The starting design is a 90-residue helical minibinder that lays its third helix across the HTH rpiR-type domain of MurR, a transcriptional regulator from Escherichia coli O157:H7.

Target sequence: MLYLTKIRNAESEFTENEQKIADFLRANVSELKSVSSRKMAKQLGISQSSIVKFAQKLGAQGFTELRMALIGEYSAS

Starting binder sequence: MSPSEASAILRFLERQLEQAVDRFRRALEITDEEERRRKLRLVRENFRLISDDLEELGSPDVSERFEVAKVFVEDYYADVEVILEEEEDQ

Backbone model:
């Protein structure tokens, strides 16, 4: 299942921080190759581990897998 | 440092990163928890060393490959750290 679909399906149950992450990923597609989770965390005012745990909640091993999958999903559209 | 020397170092570090990623994936398949954690700690150190070497190489007129490698190794390190913390808290 596409990660974008998983985000959409789970969004009604996201915490405030999880919603910030989801919104960032959708708004910053062109930067997904170049923005580290460390930089995302700083920009969003959250911990880097929160970003990793968000990816794990969606079924990824960590954020690196989620990032690569999203790059592919956006490129396919 | 010459451009060809920097390119050779980057190519070497990219191969080291690929090997570390492979070790990470294999470590996640280990069923014995103590051995799995031991392997994950080694993988974390591998990612840290690659990250340090990329920082020492610097980013003169940076290729996309260099920036992608830095982002990936930083994120892999963070992934392994979280996984280890979750396992060690159990």
């Amino acid at each position: 299942m596409l990660y974008l679909t998983k985000i959409r399906n789970a969004e009604s149950e996201f915490t405030e921080n999880e919603q910030k992450i989801a919104d960032f990923l959708r708004a910053n597609v062109s930067e997904l190759k170049s923005v580290s989770s460390r930089k995302m965390a700083k920009q969003l005012g959250i911990s880097q581990s929160s970003i990793v745990k968000f990816a794990q909640k969606l079924g990824a091993q960590g954020f690196t897998e989620l990032r690569m999958a999203l790059i592919g999903e956006y490129s396919a559209s | 440092m010459s451009p060809s020397e920097a390119s050779a170092i980057l190519r070497f570090l990219e191969r080291q990163l690929e090997q570390a990623v492979d070790r990470f994936r294999r470590a996640l398949e280990i069923t014995d928890e103590e051995e799995r954690r031991r392997k994950l700690r080694l993988v974390r150190e591998n990612f840290r060393l690659i990250s340090d070497d990329l920082e020492e190489l610097g980013s003169p007129d940076v290729s996309e490959r260099f920036e992608v490698a830095k982002v990936f190794v930083e994120d892999y390190y963070a992934d392994v750290e979280v996984i280890l913390e979750e396992e060690e808290d159990q």

All structures and outcomes here come from computation, and no affinity has been measured.

Midway along that helix, binder D75 hydrogen-bonds to target S37 and forms a salt bridge with R67, while binder D79 hydrogen-bonds to target T64 and the backbone of F63 and T64. Binder V71, F72, Y76, A78 and V82 make close contacts around them. Further polar links join binder E64, E74 and E86 to target K33, R38 and Q56, respectively, and L28 in the binder's first helix rests against target Q61. Edits always name binder residues, and the starting design serves as the first lead.

F72->Y/D75->Y probably leaves the binder holding the target far less tightly, by prediction. No reliable pose emerges. Tyrosine at 75 cannot supply the charge that paired with target R67 and may be too large for the space beside S37, though the hydroxyl added at 72 could also contribute.

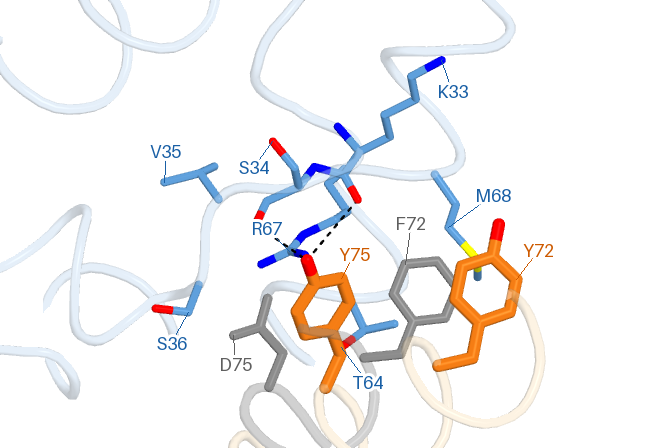
D75->Y and F72->Y near target S36, T64, R67 and M68, with old side chains in gray, new ones in orange and target residues in blue. Only one of the repeated predictions is pictured each time, with dashes for its possible hydrogen bonds; a bond that most other predictions lack is treated as absent in the text.

Benchmarked against the current lead, the E64->N/F72->T/Y76->W/D79->T candidate ranks far lower for predicted binding. Binder N64 loses the salt bridge to target K33, and T72 only grazes the target. Binder T79 stays beside target G62 but gives up the hydrogen bonds to F63 and T64. New contacts with target Q61, including one from binder W76, apparently cannot compensate.

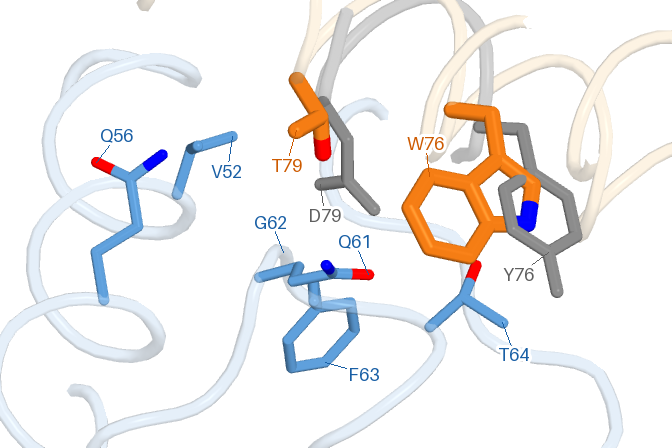
D79->T and Y76->W near target Q61, G62, F63 and T64.

With E74->L/V82->I in place, the binder is expected to bind much worse. The model cannot place it with confidence. Leucine removes the acid that paired with target R38, and isoleucine adds bulk against target S49, V52 and K53; their effects cannot be separated.

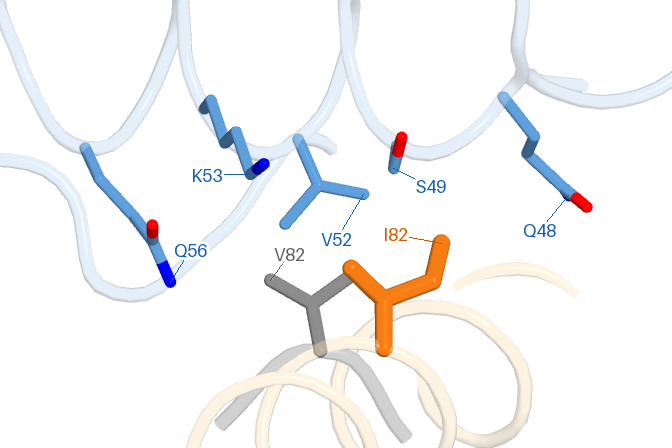
V82->I near target S49, V52 and K53.

Q19->I/L28->A/S63->A/A78->F likely leaves modelled binding about as tight as before. Binder F78 extends from target Q48 to S49 and V52, but A28 scarcely reaches target Q61 and binder V82 loses touch with target K53. Positions 19 and 63 make no lasting contact. Gains and losses may cancel, and the lead is unchanged.

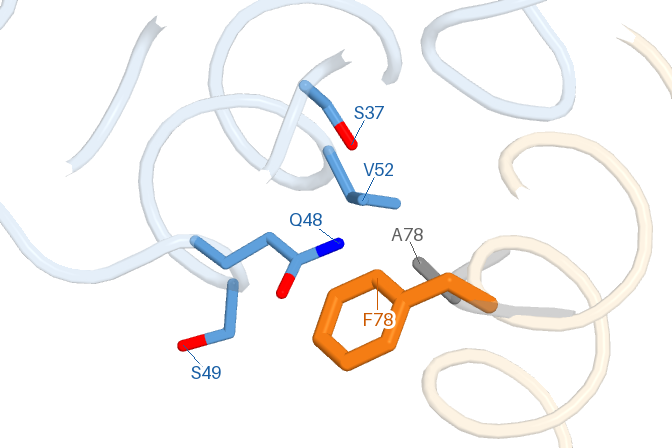
A78->F near target Q48, S49 and V52.

Against the current lead, V71->Y/D79->E/V82->L/E86->D ranks far lower in computed binding. Its placement is uncertain, so contacts cannot be compared. Glutamate keeps the charge at 79 but may overshoot the backbone of target F63 and T64, and the larger side chains at 71 and 82 could crowd the interface.

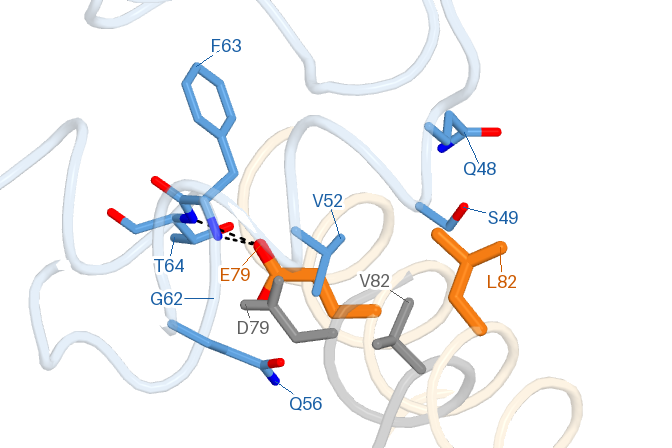
D79->E and V82->L near target V52, G62, F63 and T64.

Carrying F72->H/E74->A/D75->N/A78->F, the binder is predicted to bind worse. Binder F78 again covers target Q48, S49 and V52, H72 hydrogen-bonds to target R67, and N75 finds the backbone of target V35 and S37. The salt bridges to target R38 and R67 are both gone, however, suggesting that neutral contacts do not make up for charge pairing here.

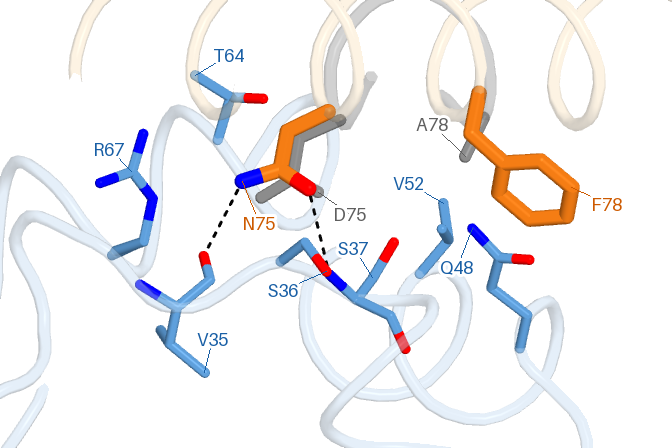
D75->N and A78->F near target V35, S37, Q48, V52 and R67.

L28->A/D75->Q is expected to loosen binding greatly. No dependable pose is found. Since L28->A also appears in a candidate that matches the lead, suspicion falls on glutamine, which is longer than aspartate and has no charge to offer target R67.

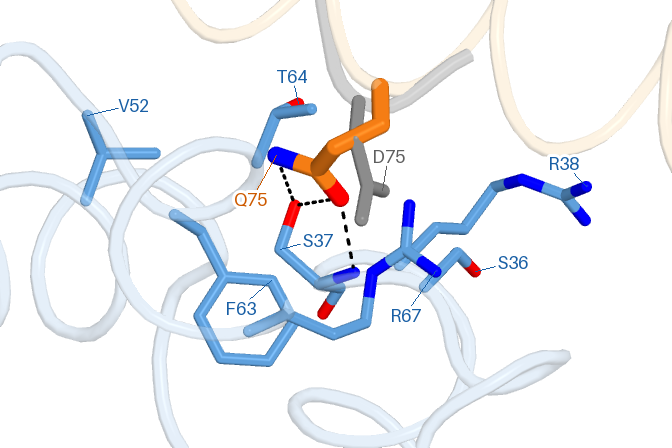
D75->Q near target S36, S37 and R67.

The D79->W/E86->D candidate ranks far below the current lead for predicted binding. Binder W79 lies against target Q61 and G62 and bonds to the Q61 backbone, abandoning the hydrogen bonds to F63 and T64. Binder D86 trades target Q56 for a salt bridge with K53, and binder L28 loses target Q61. The bulky ring seems a poor substitute for a compact hydrogen-bond acceptor.

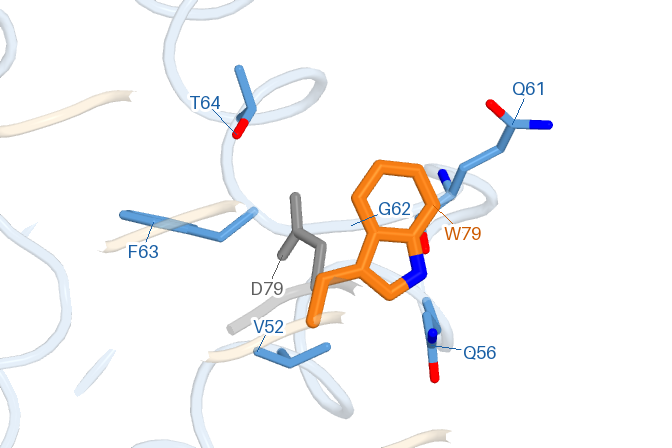
D79->W near target Q61, G62, F63 and T64.

With E64->R/V71->I/F72->Y/V82->I, the binder plausibly binds worse, according to the model. Both isoleucines keep the contacts of the valines they replace. Binder R64, however, puts a positive charge near target K33 and loses that salt bridge, while Y72 retains target M68 but not R67. Either loss could contribute.

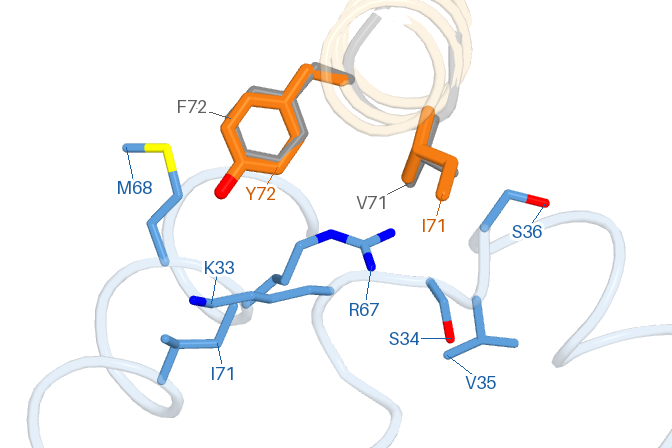
V71->I and F72->Y near target S34, S36, R67 and M68.

E64->D/D79->H/V82->A/E86->L probably makes binding far weaker, as computed. The complex has no trustworthy arrangement. Histidine replaces the carboxylate facing target F63 and T64, alanine offers less surface to target V52, and leucine cannot hydrogen-bond to target Q56, so several losses may add up.

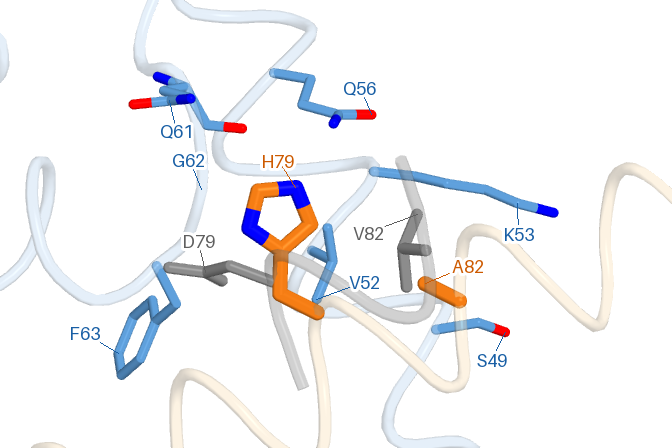
D79->H and V82->A near target V52, K53, G62 and F63.

Benchmarked against the current lead, S7->K/A78->F ranks higher for predicted binding. Alanine at 78 reached only target Q48, whereas the phenyl ring also covers S49 and V52, presumably burying more surface. Position 7 has no stable target contact either way, so F78 is the likelier cause, although it is not tested alone. Both edits are carried forward in the new lead.

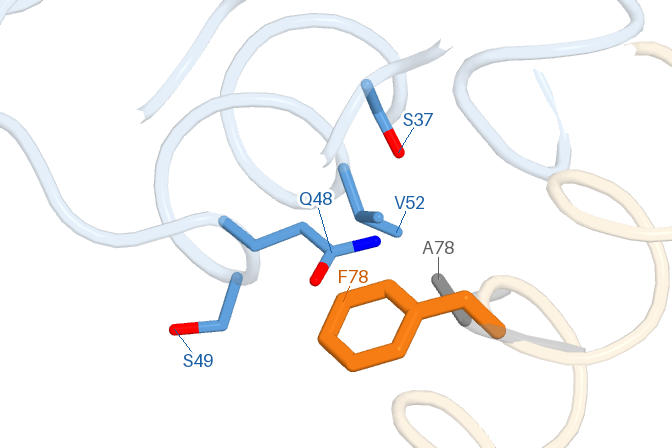
A78->F near target Q48, S49 and V52.

With E33->H/V71->N in place, the binder is expected to bind less well. Binder position 33 stays clear of the target. Binder N71 gains a hydrogen bond to the backbone of target S34 and remains against S36, but the snug nonpolar contact of valine may be worth more than that bond.

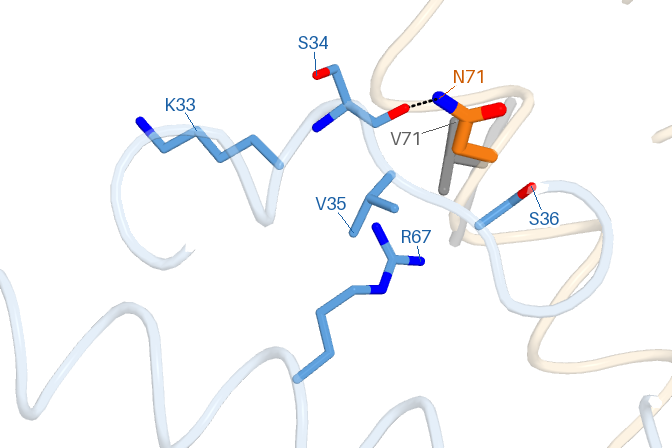
V71->N near target S34 and S36.

R37->I/R65->G/V68->I/E86->Q likely leaves the binder holding the target more tightly, by prediction. Binder I68 rests on target K33 as valine did, Q86 keeps the hydrogen bond to target Q56, and binder positions 37 and 65 make no lasting contact. These contacts do not explain the gain. This candidate becomes the lead, with all four edits retained.

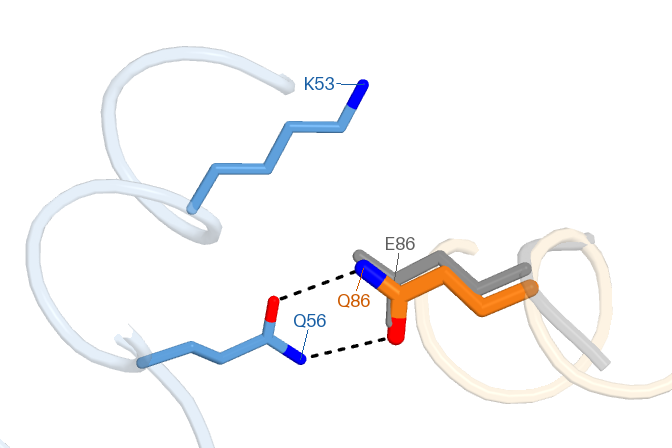
E86->Q near target K53 and Q56.

Set beside the current lead, I68->W/F72->W/Y76->D/F78->T ranks lower in modelled binding. Both tryptophans stay in contact with the target, and binder D76 hydrogen-bonds to target T64. Binder T78 reaches only target Q48, so giving up S49 and V52 is a plausible cost, though the other edits may share the blame.

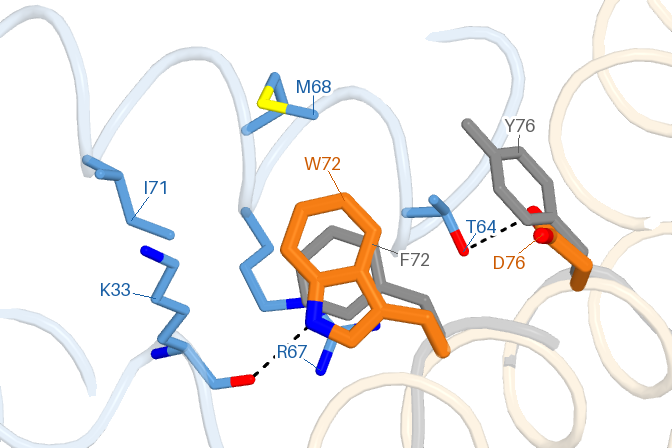
F72->W and Y76->D near target K33, T64, R67 and M68.

Given E67->K/Y76->T, the binder is predicted to bind about the same. Binder position 67 makes no sustained contact. Binder T76 keeps the backbone hydrogen bond to target T64 and adds another bond to it, while binder F72 slips off target R67. The aromatic ring at 76 appears dispensable, but the edits are not kept.

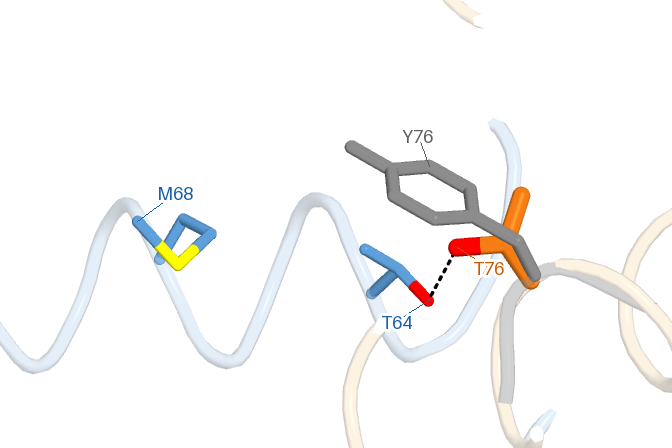
Y76->T near target T64 and M68.

F72->D/Y76->Q probably leaves computed binding much as it was, so the lead stands. In the lead, binder F72 spans target K33, T64, R67 and M68, whereas D72 merely brushes T64 and R67. Binder Q76 hydrogen-bonds to target T64, and binder D75 sits closer against target R67. These changes, or the added acid near R67, may offset the missing ring.

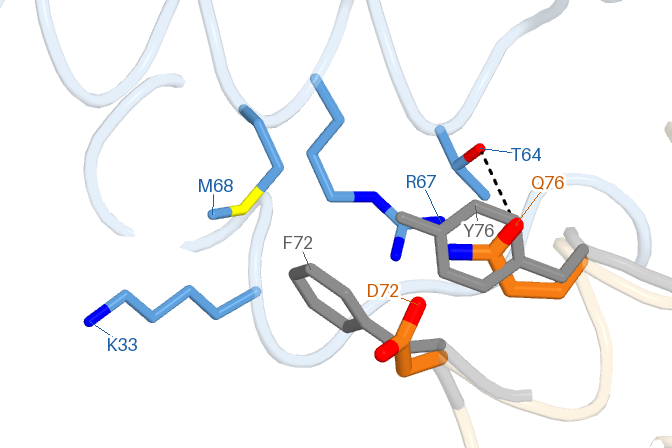
F72->D and Y76->Q near target K33, T64, R67 and M68.

Relative to the current lead, E74->D/D75->S/F78->Y/Q86->F ranks far lower for predicted binding. It yields no credible pose. Serine at 75 cannot form the salt bridge with target R67, and the shorter acid at 74 may fall short of target R38. The new side chains at 78 and 86 cannot be judged separately.

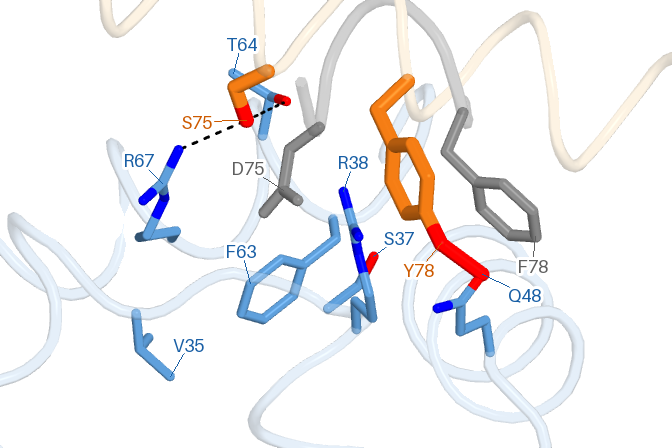
D75->S and F78->Y near target S37, Q48 and R67.

With V71->A/F72->K in place, the binder plausibly binds worse in the model. Binder A71 still meets target S34 and S36, with less surface, and K72 makes only glancing contact with target T64, R67 and M68. Because an acid at 72 is tolerated alongside Q76, positive charge near target R67 or the smaller residue at 71 may matter more than the lost ring.

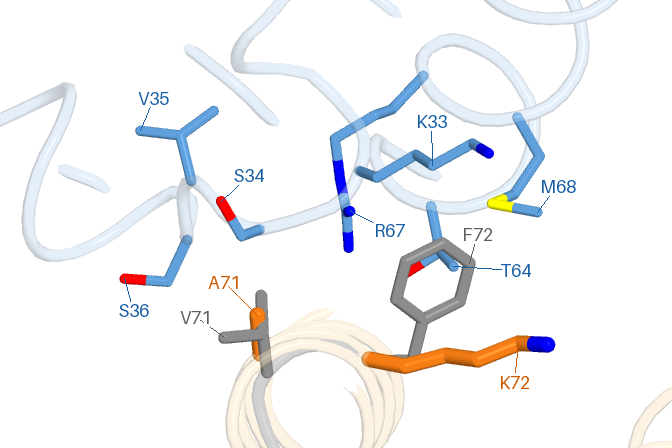
V71->A and F72->K near target S34, S36, T64, R67 and M68.

V71->P/F72->W/E74->M/D75->N is expected to leave binding far weaker. The binder's position on the target is unresolved. Proline is likely to distort the binding helix, and the acids that paired with target R38 and R67 are both removed.

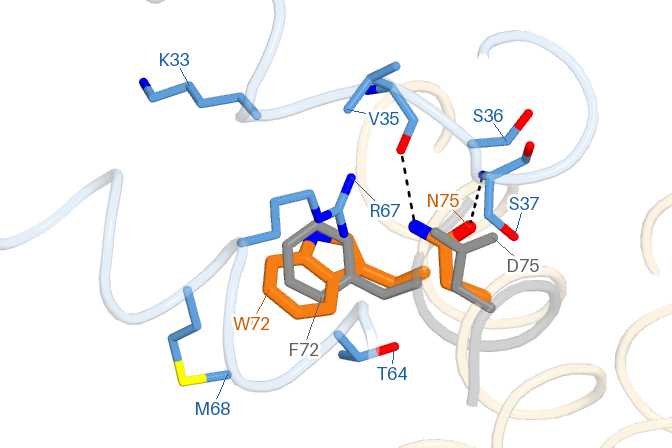
D75->N and F72->W near target S36, S37, R67 and M68.

The best design overall combines S7->K/A78->F with R37->I/R65->G/V68->I/E86->Q. It ranks far above the starting design for predicted binding, and its interface is modelled with confidence.

Final binder sequence: MSPSEAKAILRFLERQLEQAVDRFRRALEITDEEERIRKLRLVRENFRLISDDLEELGSPDVSEGFEIAKVFVEDYYFDVEVILEQEEDQ

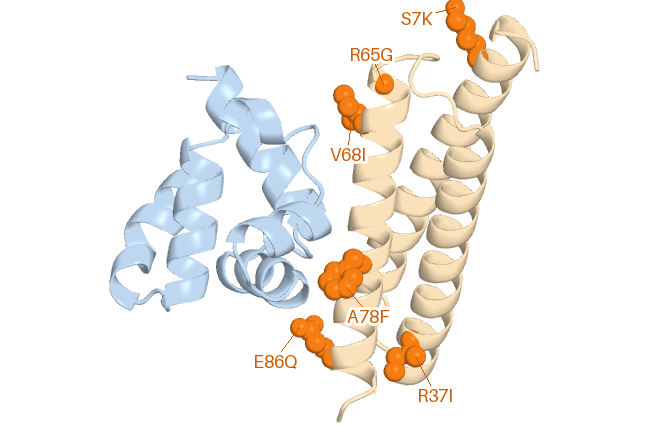
The whole final complex, with the target in pale blue, the binder in pale orange and side chains that differ from the start as orange spheres.

For this target, the predictions favor a helix anchored by short acidic side chains: binder D75 facing target S37 and R67, and binder D79 facing the backbone of target F63 and T64. They also favor binder E74 opposite target R38. Every candidate that replaces one of these ranks lower, although always with other edits present.

Around this polar core, the favored side chains are phenylalanine at binder 78, covering target Q48, S49 and V52, and valine at binder 71 and 82, against target S34 and S36 and target S49 and V52, respectively. The best design also sets I68 against target K33 and Q86 against target Q56, though neither has a separately established benefit. Binder 72 and 76 are more permissive: phenylalanine and tyrosine serve well, but T76, or D72 together with Q76, gives similar predicted binding. The predictions argue against neutralizing or enlarging the anchoring aspartates, placing positive charge near target K33 or R67, and putting proline in the binding helix.